Side-chain changes in a nanobody against a bacterial DUF4258 protein

The target is a bacterial DUF4258 domain-containing protein: MIQKSIEQYEVVESIMSGEIIEEYPQDKYSPSCLIYGKTRAGRELHVQVSLPPKVVVITTYPPNPDEWIDGRIRRPK

The starting binder is a nanobody (VHH): QLQLVESGGGLVQAGGSMRLSCAASRNIELDSVGWHRQAPGKQRELVAKILLGFTGYADSVKGRFTISRDNTKNTVYLQMNSLKVEDTAVYYCAAKDGGRPKSYWGQGTQVTVSS

The predicted pose of the binder on its target:
Amino acid sequence: MIQKSIEQYEVVESIMSGEIIEEYPQDKYSPSCLIYGKTRAGRELHVQVSLPPKVVVITTYPPNPDEWIDGRIRRPK
Amino acid sequence: QLQLVESGGGLVQAGGSMRLSCAASRNIELDSVGWHRQAPGKQRELVAKILLGFTGYADSVKGRFTISRDNTKNTVYLQMNSLKVEDTAVYYCAAKDGGRPKSYWGQGTQVTVSS
Repeated sequence: MIQKSIEQYEVVESIMSGEIIEEYPQDKYSPSCLIYGKTRAGRELHVQVSLPPKVVVITTYPPNPDEWIDGRIRRPK
Repeated sequence: QLQLVESGGGLVQAGGSMRLSCAASRNIELDSVGWHRQAPGKQRELVAKILLGFTGYADSVKGRFTISRDNTKNTVYLQMNSLKVEDTAVYYCAAKDGGRPKSYWGQGTQVTVSS
């Protein structure tokens, strides 16, 4: 099984095409949010970023369809 | 439930500068906000977009236009420098709240660049 890596340009593309879909104001280290976006090639990504004043990328991964509808709406348990 | 009002348009000579404002009826810090333009007989095109501190621009305006946001005023700006006749268009502000399919649009402001 081959895992596909996520390149930096893909992260940038997904942020610029995307929107914030969840907020995590109680994150242990820093308030953060989740951005949903697509690369130019159509790859769907979640990108977790910290909120202002210092915005940094925390993590990125493709959304799991078992957990998310269309990558945007969290499924109920 | 989000209203956007554009202002700052008008007539300007080529080579000049102009700043457009998009005032929102609520805080839009977490919204994806963009400026679009439509010239007569042409399709509407995205010009600039801002999400948090991330910005992006159409190639035709890169280096000349700057999008920014003042969250204390719920306002997004488009600073347009080195204006060309080709920049003549109606400029629209649009915002999108994540998790929803609907975008909210302003009524537009005319920018006319004369030679």

The site is largely hydrophobic, formed by target Ile15 and Met16 on a helix, Ile20, Ile35 and Val49 on strands, and Leu51, Pro52 and Val55 on a loop. It also includes the acidic Glu19 and Glu23. The nanobody's CDR2 loop covers much of the nonpolar surface, with further contacts from CDR1 and CDR3. Numbering is sequential along each chain and follows no antibody scheme. All structures and binding effects here are predicted by computation, and none is measured.

Each variant is compared with the working design, the best so far.

1. With leucine in place of Phe54 and leucine in place of Gly99, predicted binding is improved. In CDR3, glycine only grazes target Ile20 and Ile21, whereas Leu99 rests against both and Glu23. In CDR2, Leu54 keeps target Ile15 but loses Val55. Added nonpolar contact at position 99 plausibly helps, though neither change is tested alone. Both enter the working design.

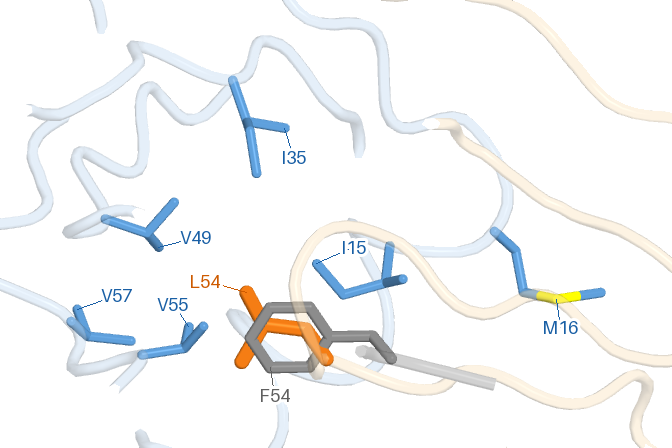
Leucine in place of Phe54 near target Ile15 and Val55, with the old side chain gray, the new one orange and target residues blue. Each close-up shows one of several predicted models, with close polar atoms joined by dashes; only those that persist from model to model count as bonds in the text.

2. Isoleucine in place of Lys49 and serine in place of Tyr57, both in CDR2, make the modelled interaction much weaker. Lys49 lies against target Met16 and hydrogen-bonds to the Gly18 backbone, while binder Tyr57 only brushes Met16. Isoleucine cannot donate that bond, which may matter, but the variant has no reliable bound structure.

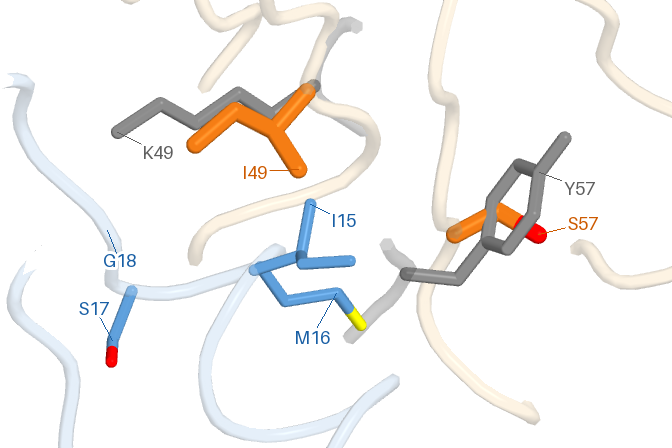
Isoleucine in place of Lys49 and serine in place of Tyr57, with target Met16 and Gly18.

3. Valine in place of Leu52 and aspartate in place of Leu54 are predicted to destabilize the complex severely. Leu52 normally meets target Cys33, Val49 and Leu51, and binder Leu54 meets Ile15. The new contacts are uncertain, but shortening one side chain and charging the other probably suits this oily patch poorly.

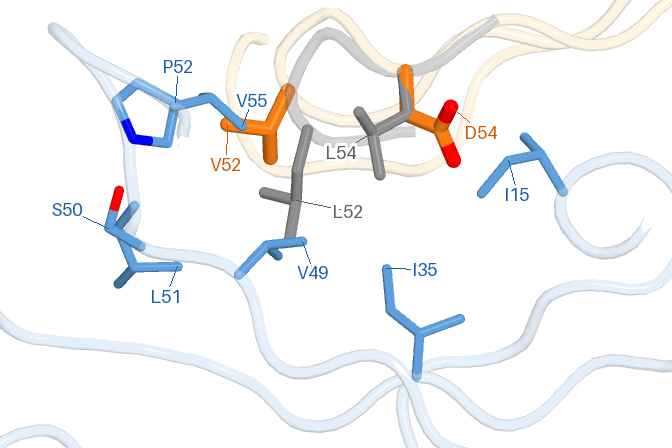
Valine in place of Leu52 and aspartate in place of Leu54, overlaid on the working design's pose near target Ile15 and Val49.

4. A variant with tyrosine in place of binder Leu51 and tryptophan in place of Leu52 scores far below the working design. The binder's Leu51 ordinarily fits against target Gly18, Ile20 and Ile35, beside the patch that Leu52 covers. Two aromatic side chains may be too bulky here, although no dependable pose confirms this.

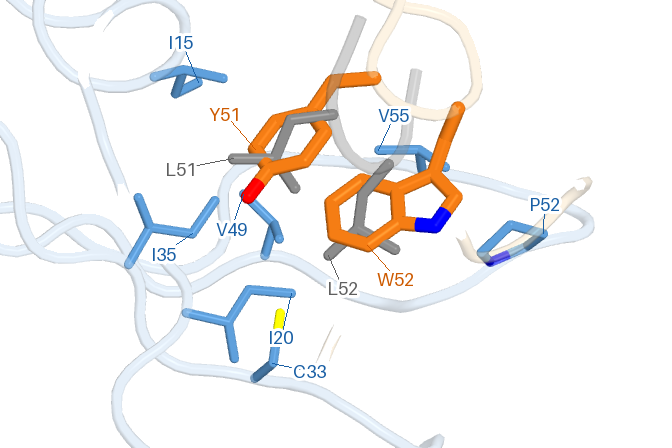
Tyrosine in place of binder Leu51 and tryptophan in place of Leu52, with target Ile20, Ile35 and Val49.

5. Given arginine in place of Lys49 and isoleucine in place of Leu52, the nanobody is predicted to bind worse. Arg49 keeps the hydrogen bond to target Gly18 and adds one to the Met16 backbone, while Ile52 trades target Cys33 for Val55. Elsewhere, binder Leu30 loses target Pro52 and Leu99 loses Glu23, losses that may outweigh the extra bond.

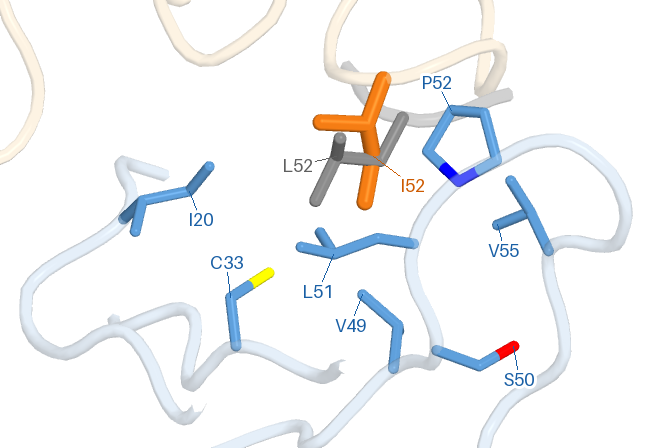
Isoleucine in place of Leu52, with target Cys33, Val49 and Val55.

6. Histidine in place of binder Leu51 and tyrosine in place of Leu99 reduce predicted binding. His51 hydrogen-bonds to the target Ile15 backbone but gives up packing against Gly18, Ile20 and Ile35. Tyr99 bonds to target Glu23 but leaves Ile21. The nanobody shifts, and Lys49 loses its bond to Gly18. The new polar contacts apparently fail to repay these losses.

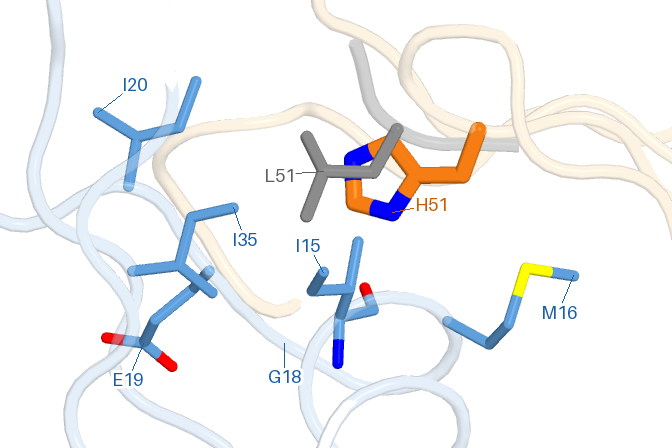
Histidine in place of binder Leu51, with target Ile15, Ile20 and Ile35.

7. With tyrosine in place of Lys49 and methionine in place of Tyr57, the modelled interaction gets far weaker. No trustworthy pose emerges. Because binder Tyr57 hardly reaches the target, the likelier cause is a rigid ring replacing the flexible lysine that bonds to target Gly18.

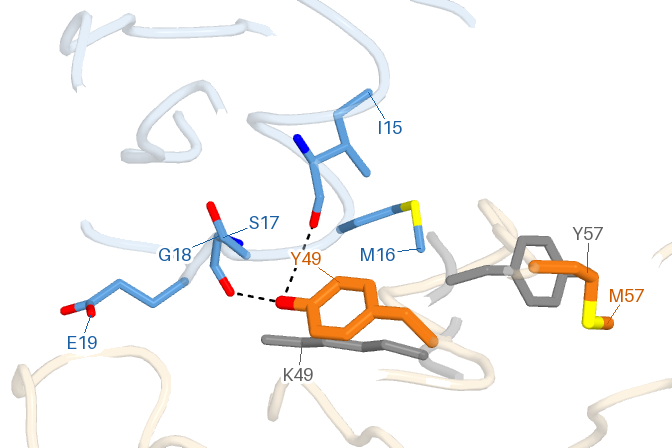
Tyrosine in place of Lys49 and methionine in place of Tyr57, with target Met16 and Gly18.

8. Methionine in place of Lys49, isoleucine in place of Leu52 and isoleucine in place of Ala58 sharply reduce predicted binding. Methionine resembles lysine in shape but cannot donate a hydrogen bond to target Gly18. The other changes reshape a packing residue and enlarge one that skims target Met16. With the binding geometry unresolved, any of them could contribute.

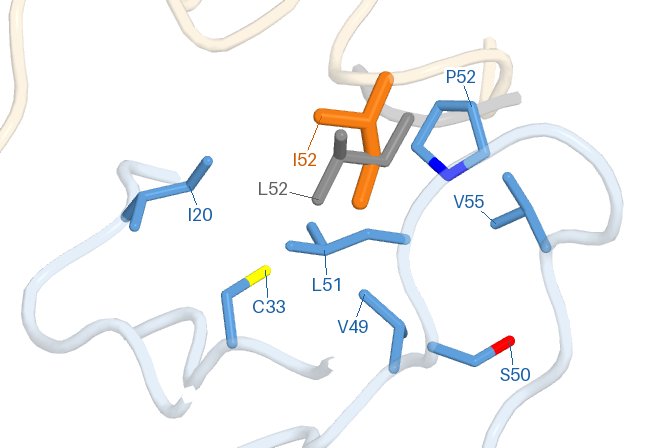
Isoleucine in place of Leu52, with target Cys33, Val49 and Leu51.

9. Arginine in place of Leu30 and glutamate in place of Asp97 are predicted to stabilize the complex. In CDR1, leucine reaches only target Pro52, while the longer arginine also lies along target Leu51. Neither acid at CDR3 position 97 keeps a lasting contact, so arginine is the more likely contributor. Both changes are carried forward.

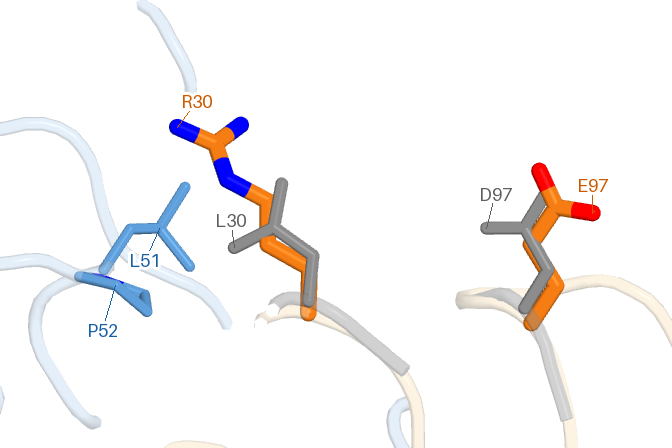
Arginine in place of Leu30 and glutamate in place of Asp97, with target Leu51 and Pro52.

10. The variant with phenylalanine in place of Leu54 and arginine in place of Lys96 scores below the working design. Leu54 now meets target Ile15 and Val57, and phenylalanine adds Val49 and Val55. Arg96 turns a marginal contact with target Glu19 into a salt bridge. Binder Leu52 does lose target Ile20, but the contacts do not clearly explain the decline.

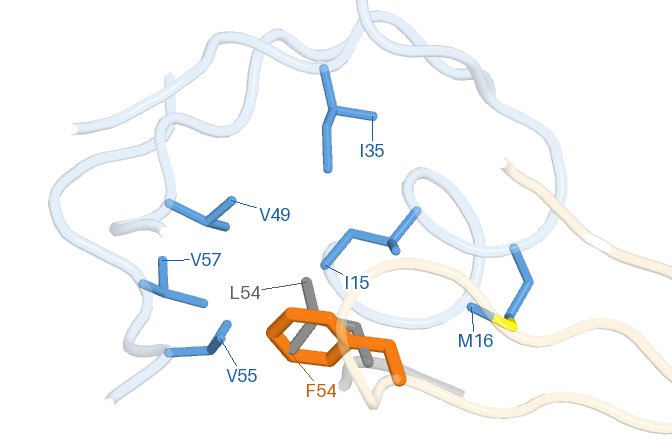
Phenylalanine in place of Leu54, with target Ile15, Val49, Val55 and Val57.

11. Leucine in place of Arg30, valine in place of Gly53 and arginine in place of Pro101 weaken the modelled interaction. Val53 gains target Val55, but Leu30 lets go of target Leu51, and the CDR2 leucines lose contacts with Gly18 and Ile20. Unlike proline, Arg101 engages the target, pairing with Glu19 but approaching the positive Arg72. Lost packing and repulsion may both contribute.

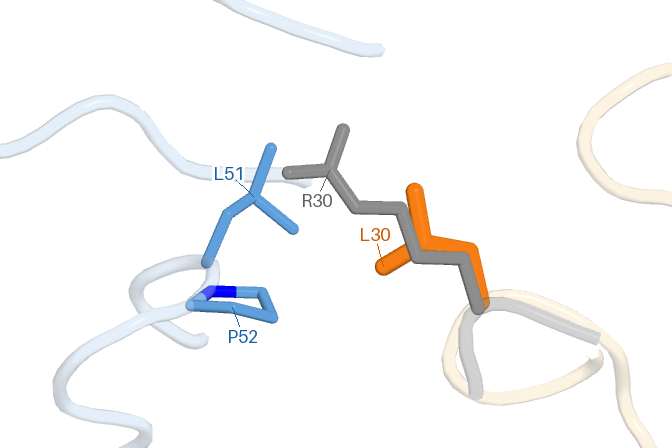
Leucine in place of Arg30, with target Leu51 and Pro52.

12. With phenylalanine in place of Leu54, arginine in place of Lys96 and arginine in place of Pro101, the nanobody is predicted to bind better. Phe54 covers target Ile15, Val49 and Val55, and Arg96 pairs with Glu19. Binder Arg30 gains a salt bridge to Glu23, and Leu99 a backbone hydrogen bond to Ile20, though some packing is lost elsewhere. Only Arg101 separates this from variant 10, yet it merely grazes target Ile73, so its benefit may be indirect, perhaps through the shape of CDR3. All three changes are kept.

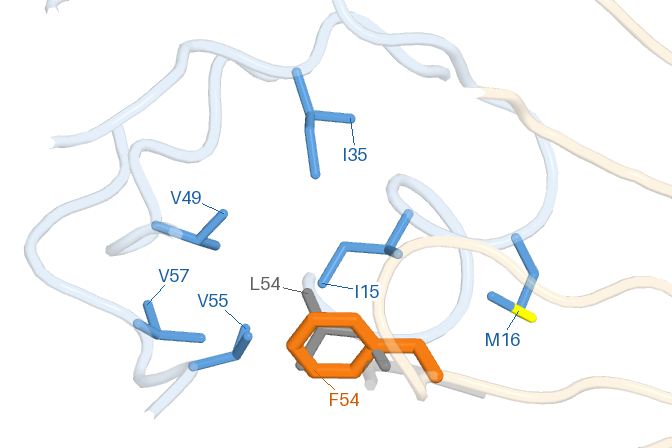
Phenylalanine in place of Leu54, with target Ile15, Val49 and Val55.

13. Isoleucine in place of Leu52 and glutamine in place of Arg101 reduce predicted binding. Ile52 retains target Ile20 and Pro52 and adds Cys33, Val49 and Val55. In CDR3, however, Gln101 has no stable contact, Arg96 packs less against target Glu19, and Leu99 loses its backbone bond. This fits a supporting role for Arg101.

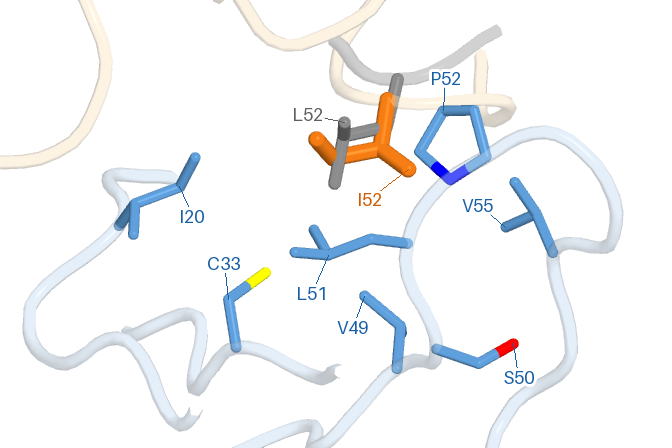
Isoleucine in place of Leu52, with target Ile20, Cys33 and Pro52.

14. Serine in place of Arg30 and tyrosine in place of Leu52 are predicted to destabilize the complex greatly. Serine cannot reproduce arginine's salt bridge to target Glu23, and tyrosine may crowd target Ile20 and Pro52. Both explanations are tentative, since the nanobody cannot be placed with confidence.

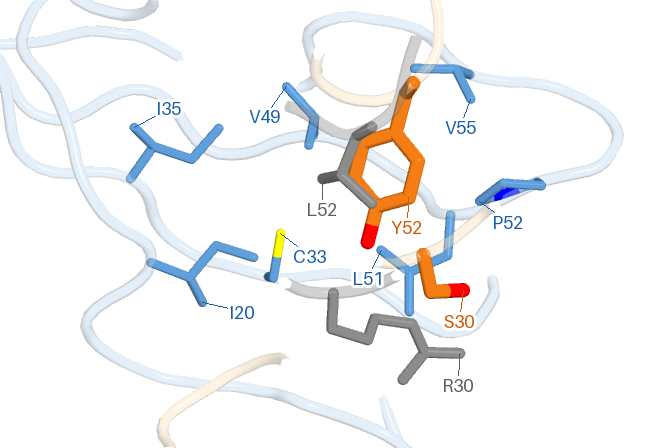
Serine in place of Arg30 and tyrosine in place of Leu52, with target Ile20, Leu51 and Pro52.

15. With asparagine in place of Lys49 and aspartate in place of Glu97, the modelled interaction gets stronger. Lysine bonds to the backbone at target Met16 and Gly18. Asn49 keeps the Met16 bond and packing, while binder Ser32 takes up Gly18 and Leu52 regains target Leu51. Position 97 still makes no steady contact. A compact, neutral donor may be easier to bury than lysine, though the changes are not separated. Both join the working design.

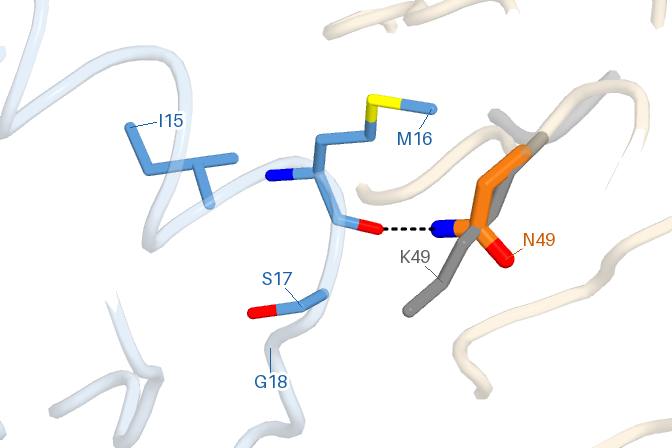
Asparagine in place of Lys49, with target Met16 and Gly18.

16. Isoleucine in place of Leu52 and lysine in place of Arg96 leave predicted binding about unchanged. Ile52 holds target Ile20 and Pro52 but drops target Leu51. Lys96 stays against target Glu19, exchanging the salt bridge for a hydrogen bond to the Ser17 backbone, and the close approach to the positive Arg72 disappears. Gains and losses may cancel, and the working design stands.

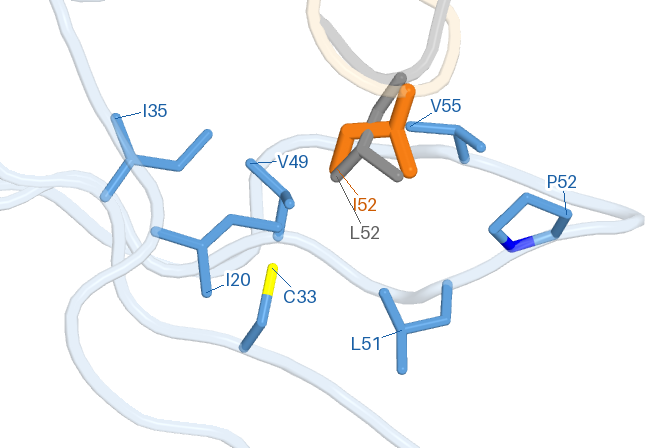
Isoleucine in place of Leu52, with target Ile20, Leu51 and Pro52.

17. A variant with glutamate in place of binder Leu51 and valine in place of Ala58 is predicted to bind far worse. The leucine sits against target Glu19, Ile20 and Ile35, whereas Ala58 is peripheral. No reliable structure results, but a negative charge among isoleucines and beside another acid is probably costly.

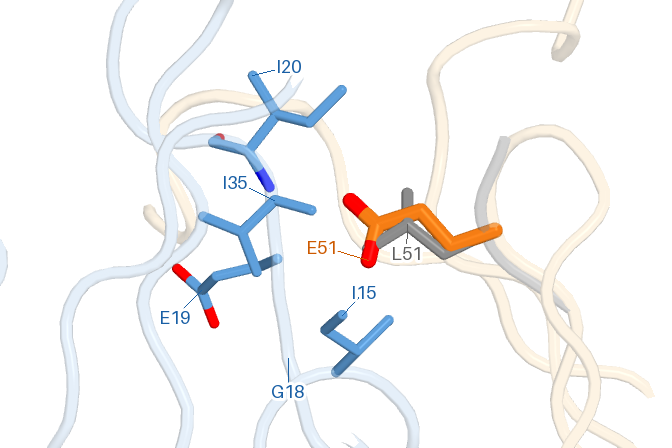
Glutamate in place of binder Leu51, overlaid on the working design's pose near target Glu19, Ile20 and Ile35.

18. Threonine in place of Arg30, tryptophan in place of Leu99 and isoleucine in place of Arg101 greatly weaken the modelled interaction. Thr30 loses the salt bridge to target Glu23. Trp99 still meets target Ile20 and Glu23 but forfeits Ile21, Glu22 and the backbone bond. Ile101 preserves contact with target Ile73. The lost bonds are a plausible cause, though no change is isolated.

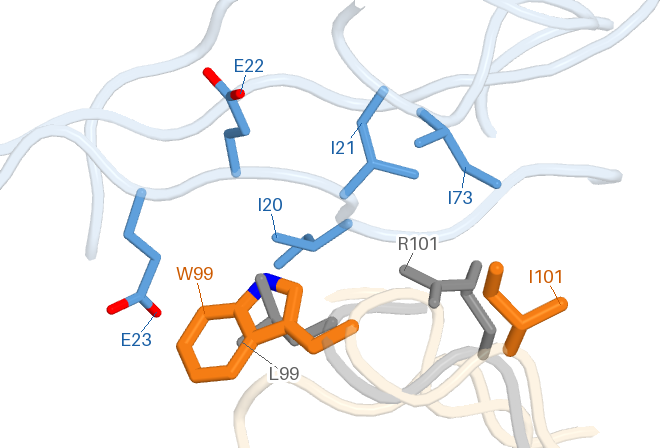
Tryptophan in place of Leu99 and isoleucine in place of Arg101, with target Ile20, Glu23 and Ile73.

19. With histidine in place of Arg30 and asparagine in place of Leu99, the variant scores far below the working design. His30 keeps target Ile20 but loses target Leu51, and a hydrogen bond replaces the Glu23 salt bridge. Asn99 only skims Ile20 and Ile21 and lacks the backbone bond. Together they appear to loosen the hold on this target strand.

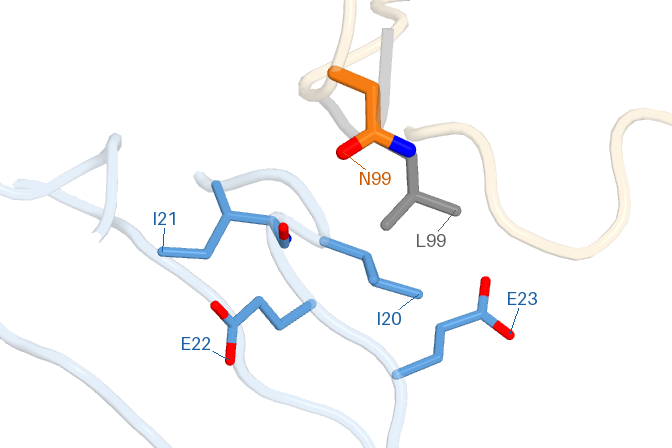
Asparagine in place of Leu99, with target Ile20 through Glu23.

The best design overall is variant 15: QLQLVESGGGLVQAGGSMRLSCAASRNIERDSVGWHRQAPGKQRELVANILLGFTGYADSVKGRFTISRDNTKNTVYLQMNSLKVEDTAVYYCAARDGLRRKSYWGQGTQVTVSS

It differs from the start at Arg30, Asn49, Arg96, Leu99 and Arg101. It is predicted to bind far better than the start, and its interface is modelled with confidence.

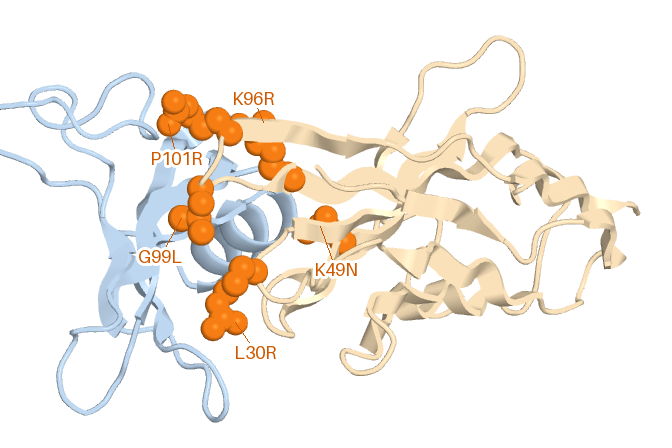
The final complex, with the target pale blue, the binder pale orange and side chains that differ from the start as orange spheres.

The predictions favor a hydrophobic CDR2, with binder Leu51 against target Ile20 and Ile35, Leu52 against Ile20 and Pro52, and Phe54 over Ile15, Val49 and Val55. Isoleucine at 52 and leucine at 54 serve in some combinations. Beside this core, they favor a compact hydrogen-bond donor at binder position 49 for the target Met16 backbone, and leucine at 99 along the strand from Ile20 to Glu23.

Around the edge, the predictions favor complementary charges, with binder Arg30 facing target Glu23, arginine or lysine at 96 facing Glu19, and Arg101 apparently supporting CDR3. From the binder's framework, Leu46 meets target Met16 and Asp59 pairs with Arg40, though neither is varied.

The changes to avoid are polar or charged residues at binder positions 51 and 54, aromatic bulk at 51 and 52, nonpolar or aromatic residues at 49, shorter replacements for Arg30, and aromatic or polar replacements for Leu99. Each caution rests on variants with several changes, and extra contacts alone do not ensure better predicted binding.